# Side-chain swaps in a nanobody against an Rv3651-like domain

An arginine on one of the target's loops, paired with two acidic side chains from the nanobody's CDR3, was the most distinctive residue of this site. The target was an Rv3651-like N-terminal domain-containing protein from Actinomycetes. Every structure and binding effect here came from computation, not measurement.

Target: MPEPVVLQKLLTGAVAAAIVEAGSDHVGGYVTLASEVASLRTPRQLLAAYGVDGAPEFADVVRFEQPRLATLARPGPAERPWQTFPSGFLLGDSLARVWVMGRTRYSYGAEYWRIRADGEQKCLSNYAGVARGWAGARQWRPPSPIVGTMARWRGGEFFADVRADLVLLSAITGDGPSGFEQVRPGAWVSTVPASECEIFERVFTAEVDGVPVRLLRRSASQARVLLLSDDPAEAEGIGATLVEPGVYEAIVETSRLANTQGVENQLTGAAE

Starting nanobody: EVQLVESGGGLVQAGGSLRLSCVASGIALDSEYVAWYRQPPGNERDWVATITDDGTFYADSVKGRFTVSRDNAKNTLYLQMNSLEPEDTATYYCWDDLHEIWGQGTLVTVSS

Backbone model:
């Protein structure tokens, strides 16, 4: 079986707060392969790779295995912080590539690291799956069933954290399924063989005034949507705001969603 | 203006009851997850209760004594607090998950 790809995501202050204060396990946008950027050891070096001036006292990153169903694409031409290459930056004679990852959940075992100006790195948290969340976060944010890996197991649907040949199933419900362990009020877990699961991700897309979007969370009257491009003019046209470099989100009335389509992306080739 | 405004706090004797309200303006309070949190004096914010489309969840310390509910027509989240104890003293906040916003808080003081 192929060796897992480990990604590194440089966090803005807002994304860092979403993890440590709000307990968010959603991830997407710009990432790099951790192996290709291992020489970036200080906040200045990390920011400079994205064409950003500064030498802050610290920079925060998450290092995580690429989620099995997450796809990586090359960045579009707009709104990049770097100037030398449209799809990356030079480290000596080698190109370190920047990818755009579709919105999903962090993989189990994701690590939150703080890197200080003197090069010291400290792991501040790790992600223990949907139900347990980020270690030490001030909140636990409940998952969205339309973002991240899900599993069907014995006729039920569950949130899923894939761990090699095992799946950690999570149920968010008042009364837990038979055989599940409660790990917090309303959250229950069970570990099962991956071979017993149909593993998938459910993705909904739509249009807002003709602009393609992906749904992230929703209510009866409103939805949080992700702009599928990085075009600032399209973002302005639908009232989307920049939530991190290259990522625009909006809250829209559900009546503004047109041509809503749902797909299930299946994990194929689960055998090693 | 988008905001959540809590009300109904005050001073109450142990064993008493209070009903807190959180009224949303500028947004609909019909998110999949809407919650109450509380911050005791000098302490970190603690989760109290969550209401979802499919049910309610409570912290162990308040289960059986507190009830969360919402009225989407009035755009309001409620927290009915019964059998209040001095350790329930805190500023109570509502949280809307879809919009990722907090209310301003309402102080509850439970005297012995």

That arginine was the target's Arg141, and its partners were the binder's Asp97 and Glu100. Numbering runs sequentially along each chain, with no antibody scheme, and every residue mentioned from 138 upward belongs to the target. Each variant carried one swap and was compared with the reference, the best design up to that point.

## The aromatic residues of CDR2

In the model, Y58R appeared to leave the nanobody better at binding, and it became the reference. Tyr58 had only grazed Pro185, and Arg58 did the same. Neighbouring Phe57 gained packing against Ile172, so the benefit may have been indirect.

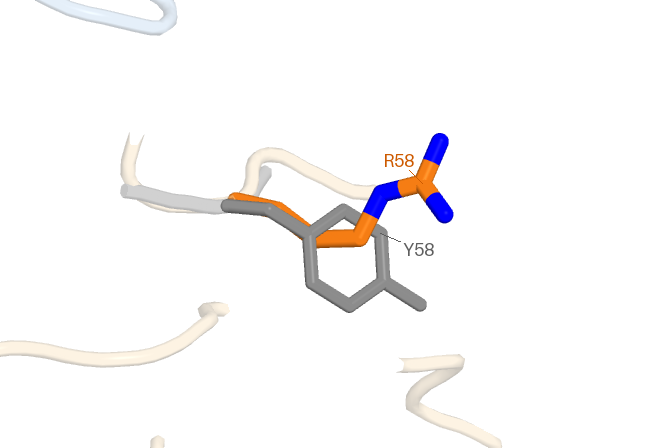
Y58R, with no target residue near enough to draw; close-ups show the old side chain in gray, the new in orange and target residues in blue. These views use one predicted model apiece and draw its polar contacts as dashes; the text follows the consensus of the predictions, so the two can differ.

Once F57S was introduced, the nanobody became a far weaker predicted binder. Phe57 had rested on Ile172, Thr173, Gly174 and Gly186, whereas the serine variant could not be placed reliably. Glycines leave backbone exposed for a flat ring to lie on, and serine was probably too small to cover it.

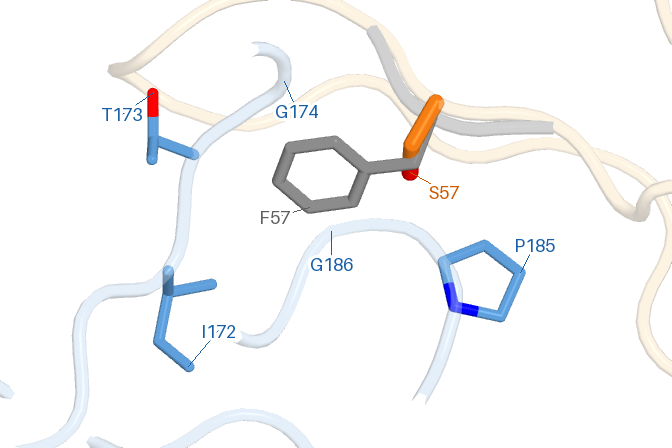
F57S laid onto the earlier design's pose, with target Ile172, Thr173, Gly174, Pro185 and Gly186.

## CDR1 and CDR3 around Arg218 and Ser219

As a result of S31T, predicted affinity decreased sharply. Both serine and threonine merely brushed Ser219, so the contacts did not explain why an added methyl group cost so much.

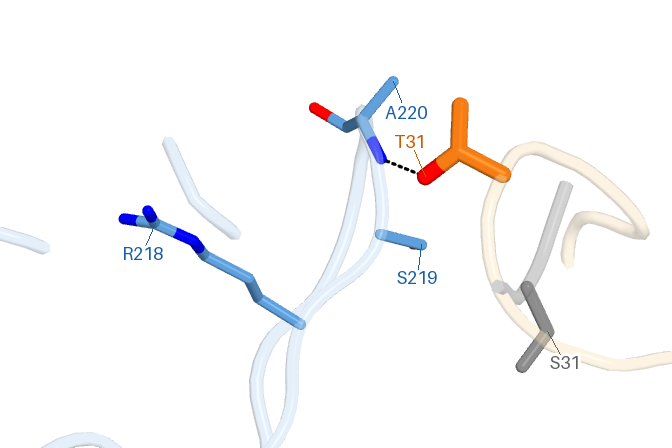
S31T, with the old binder laid onto the new pose, beside target Arg218, Ser219 and Ala220.

With L98R in the sequence, expected affinity was much lower. Leu98 had nestled against Arg217, Gln222, Arg224 and Ile251, its backbone hydrogen-bonded to Arg224. The arginine variant had no dependable binding geometry. Leucine can pack along the hydrocarbon stems of arginines, while another positive charge would probably be repelled.

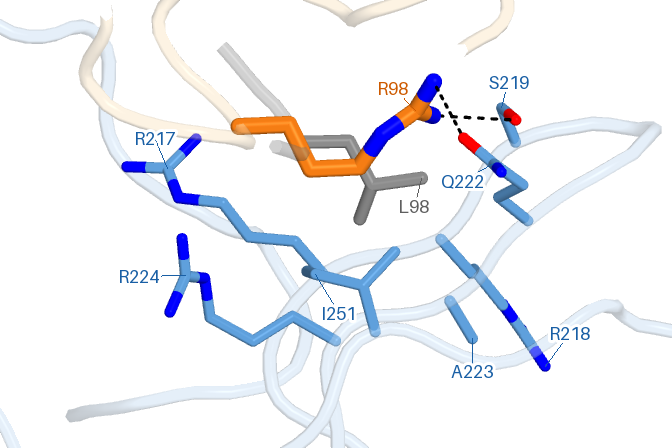
L98R among target Arg217, Arg218, Gln222, Arg224 and Ile251.

When E32D was examined, modelled binding was greatly diminished. Glu32 had lightly touched Pro145 and Arg218, and the shorter aspartate reached only Arg218. Tyr33 also lost a hydrogen bond to the Pro143 backbone, and Phe57 came off Ile172. With the charge unchanged, reach or loop shape seemed the likelier cause.

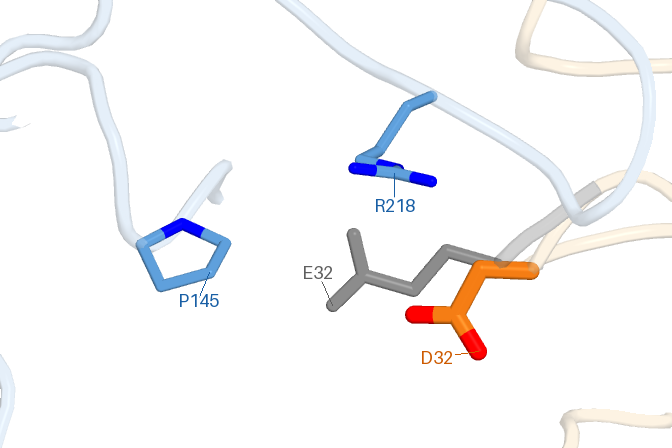
E32D beside target Pro145 and Arg218.

D30I severely weakened predicted binding. Asp30 had hydrogen-bonded to Ser219 and to both the side chain and backbone of Ser221. Isoleucine has no side-chain group that can accept such bonds, which may be why no convincing complex emerged.

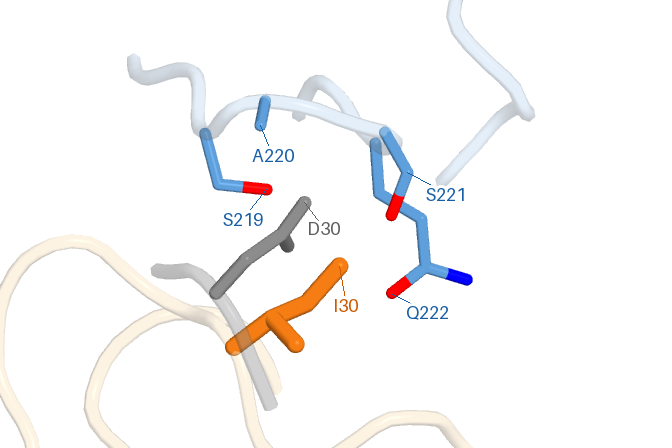
D30I beside target Ser219, Ala220, Ser221 and Gln222.

L98F appeared to leave the modelled nanobody much worse at binding. The ring kept leucine's contacts and added Arg218, Ser219 and Ala223, while Asp30 gained Ala220. However, Tyr33 lost its bond to Pro143, Tyr37 came off Gln139, and His99 came off Ile251. The extra bulk plausibly shifted the whole binder, so touching more residues locally did not mean a better fit.

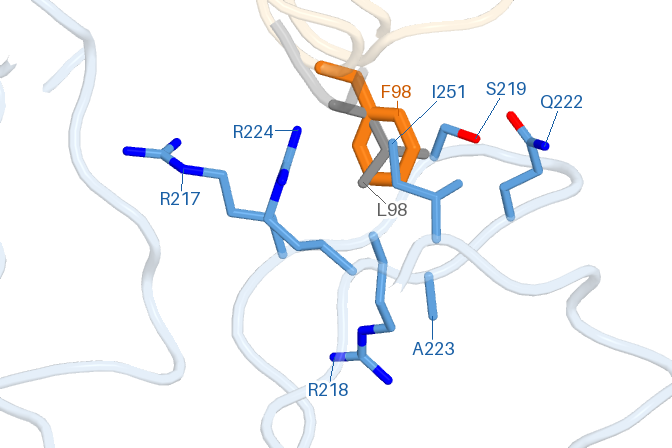
L98F among target Arg217, Arg218, Ser219, Gln222, Ala223, Arg224 and Ile251.

## The proline-rich loop and the Gly174 backbone

Once Y33M was introduced, the design became a much weaker binder in the prediction. Tyr33 had both packed against Pro142 and hydrogen-bonded to the Pro143 backbone. Methionine kept only the packing, and a new salt bridge from Glu32 to Arg218 evidently did not compensate.

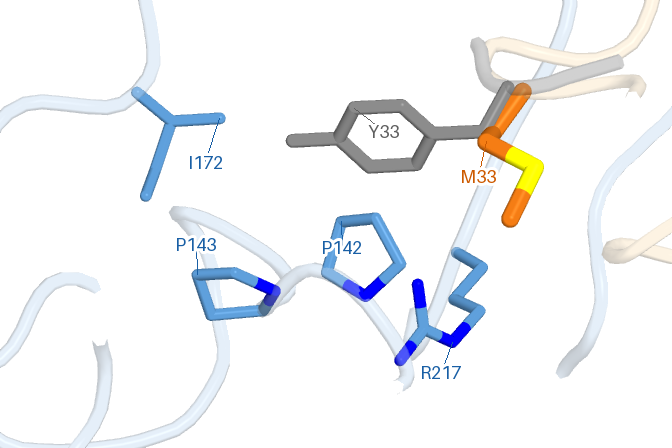
Y33M with target Pro142, Pro143, Ile172 and Arg217.

As a result of G55S, computed affinity increased, and this variant, still carrying Y58R, became the reference. Gly55 had made no lasting contact, whereas Ser55 hydrogen-bonded to the Gly174 backbone. A small hydroxyl side chain seemed able to add that bond without disturbing its neighbours.

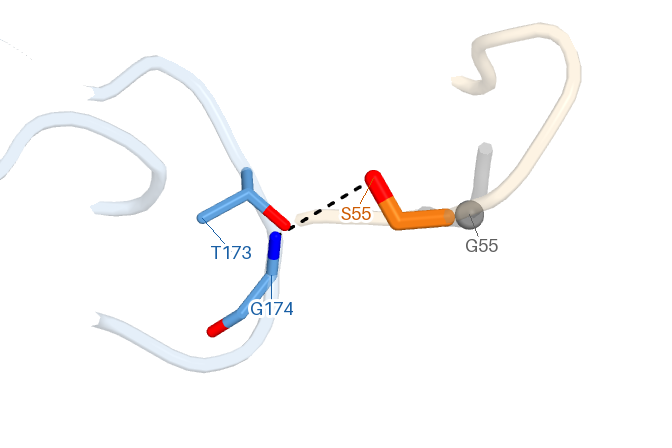
G55S beside target Thr173 and Gly174.

With Y33L in place, predicted affinity was far lower. Like methionine, leucine kept Pro142 but lost the bond to Pro143. Glu32 gained packing on Arg218, while Asp30 stopped packing on Ser219 and Arg45 lost a backbone bond to Gln139. Together, the two swaps suggested that hydrophobic bulk could not replace tyrosine's ring and hydroxyl.

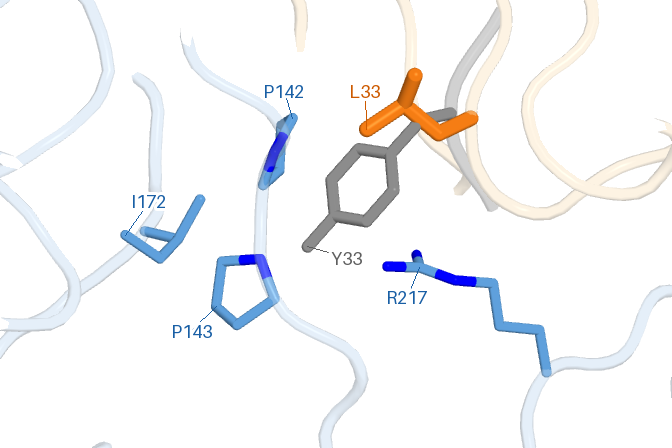
Y33L with target Pro142, Pro143, Ile172 and Arg217.

When E32R was examined, computed binding was enhanced, and it joined Y58R and G55S in the reference. Arg32 packed against Pro145, which glutamate had only skimmed. Tyr33 also gained packing on Pro143, and Leu98 on Arg218. Given the result with aspartate, reaching the proline probably mattered more than complementing the charge of Arg218.

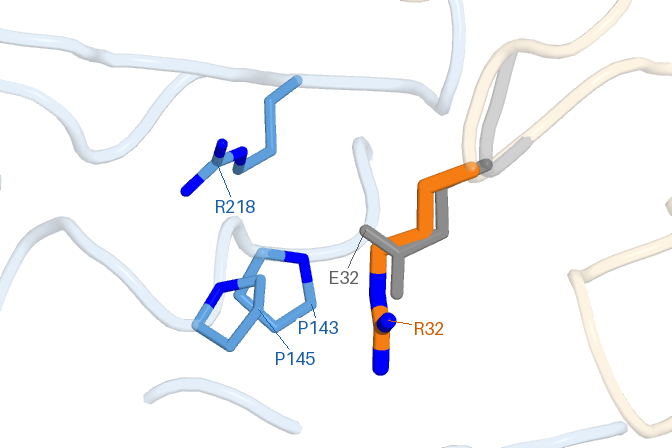
E32R with target Pro143, Pro145 and Arg218.

## CDR1 and CDR2 on either side of the prolines

F57Y greatly weakened modelled binding. In this reference Phe57 lay against Ile172, Pro185 and Gly186, and tyrosine kept all three while adding Trp140. Yet the packing of Tyr33 on Pro143 and of Leu98 on Arg218 disappeared. The hydroxyl gained no hydrogen bond and may have nudged the binder out of position.

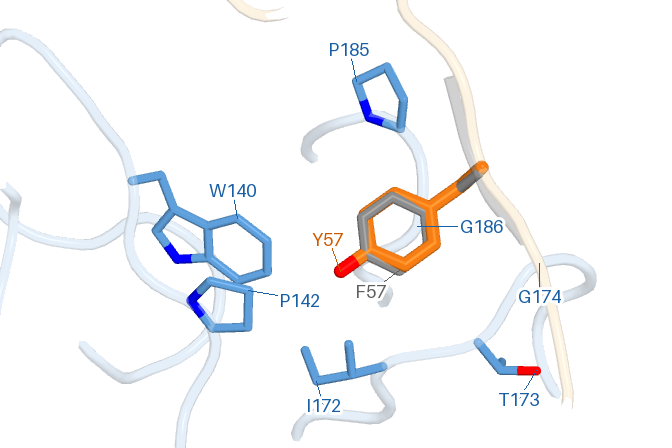
F57Y with target Trp140, Ile172, Pro185 and Gly186.

In the model, D30K appeared to leave the nanobody far worse at binding. Aspartate had been bonded to Ser219 and Ser221, but with lysine, as with isoleucine, the binder could not be positioned with confidence. Lysine is polar, yet it is long and donates hydrogen bonds, whereas this loop seemed to need a short acceptor.

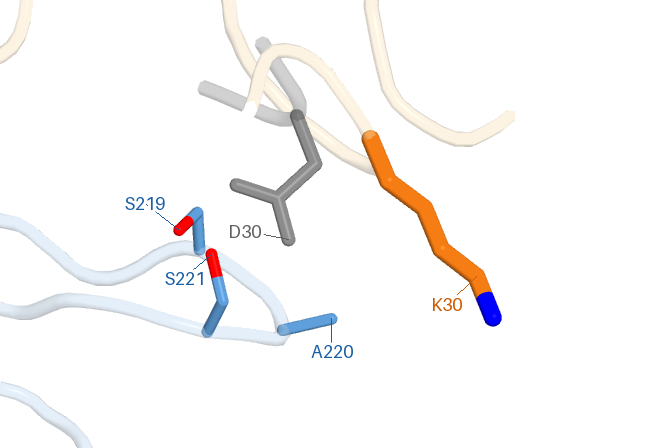
D30K beside target Ser219, Ala220 and Ser221.

Once S31L was introduced, the nanobody became a far weaker predicted binder. Leucine lost serine's faint contact with Ser219. Elsewhere, Tyr33 stopped packing on Pro143, Ser55 lost its bond to Gly174, and Phe57 traded Pro185 for Thr173. Since threonine had also fared badly, larger side chains here may have distorted CDR1.

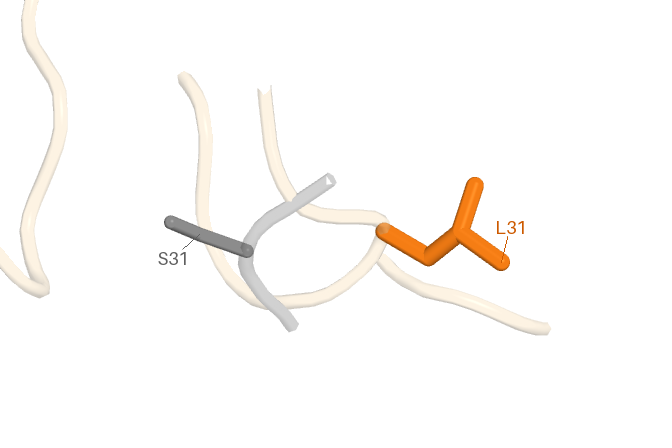
S31L, with the old binder laid onto the new pose and no target residue near enough to draw.

After T56S, computed affinity roughly held, and the reference kept its threonine. Both residues only grazed Gly174, so the methyl group apparently did little at the interface.

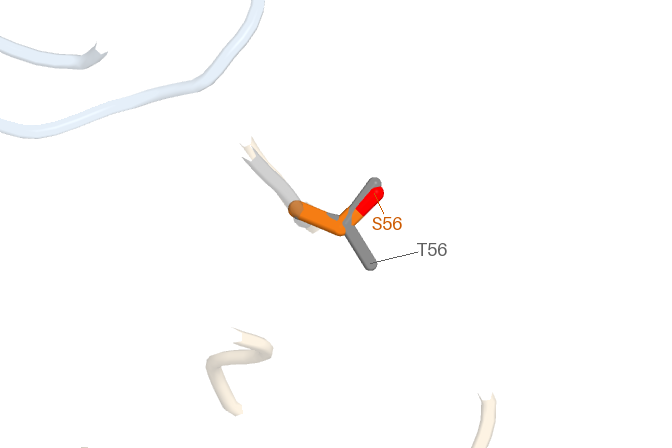
T56S, with no target residue near enough to draw.

With S55N in the sequence, expected affinity was lower. Asparagine kept the bond to the Gly174 backbone, and both it and Phe57 gained packing on Thr173. However, the Tyr33 packing on Pro143 and the Leu98 packing on Arg218 were lost. The larger side chain may have preserved its own bond at the expense of the fit elsewhere.

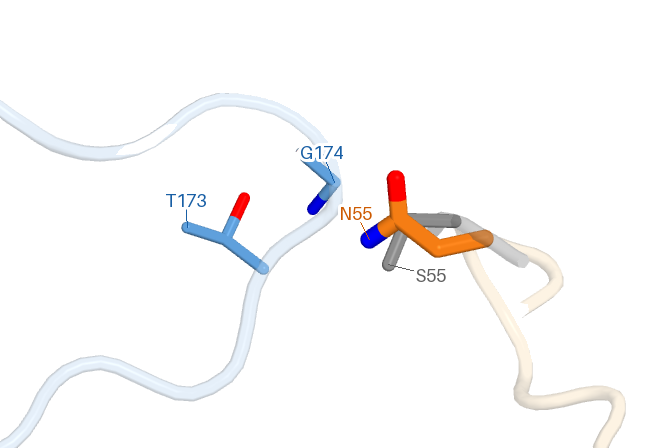
S55N beside target Thr173 and Gly174.

## The interface as a whole

The best design carried E32R, G55S and Y58R. It was predicted to bind far better than the starting nanobody, and its interface was modelled with confidence.

Final nanobody: EVQLVESGGGLVQAGGSLRLSCVASGIALDSRYVAWYRQPPGNERDWVATITDDSTFRADSVKGRFTVSRDNAKNTLYLQMNSLEPEDTATYYCWDDLHEIWGQGTLVTVSS

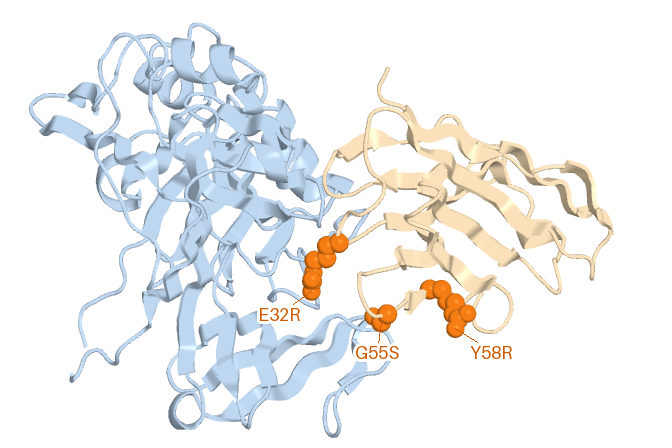
The final complex, with the target in pale blue, the binder in pale orange and the side chains changed from the start as orange spheres.

The predictions favored a short hydrogen-bond acceptor, Asp30, against Ser219 and Ser221, and a tyrosine at 33 for Pro142 and Pro143. They preferred an unsubstituted phenyl ring at 57 over Ile172, Pro185 and Gly186, and a medium-sized aliphatic residue, Leu98, between Ile251 and the target's arginines. Around those anchors, they favored a long Arg32 reaching Pro145, a small Ser55 bonding to Gly174, and Arg58, whose role remained unclear.

The final model also placed acids against target arginines, although no swap tested them: Glu44 at Arg138, Asp97 at Arg141 and Arg217, and Glu100 at Arg141 and Arg224.

The predictions argued against enlarging Ser31 or Ser55, shortening residue 32, replacing Asp30, Tyr33 or Phe57, and putting a positive charge or a ring at 98. Above all, they favored swaps that added a contact while leaving the rest of the interface seated.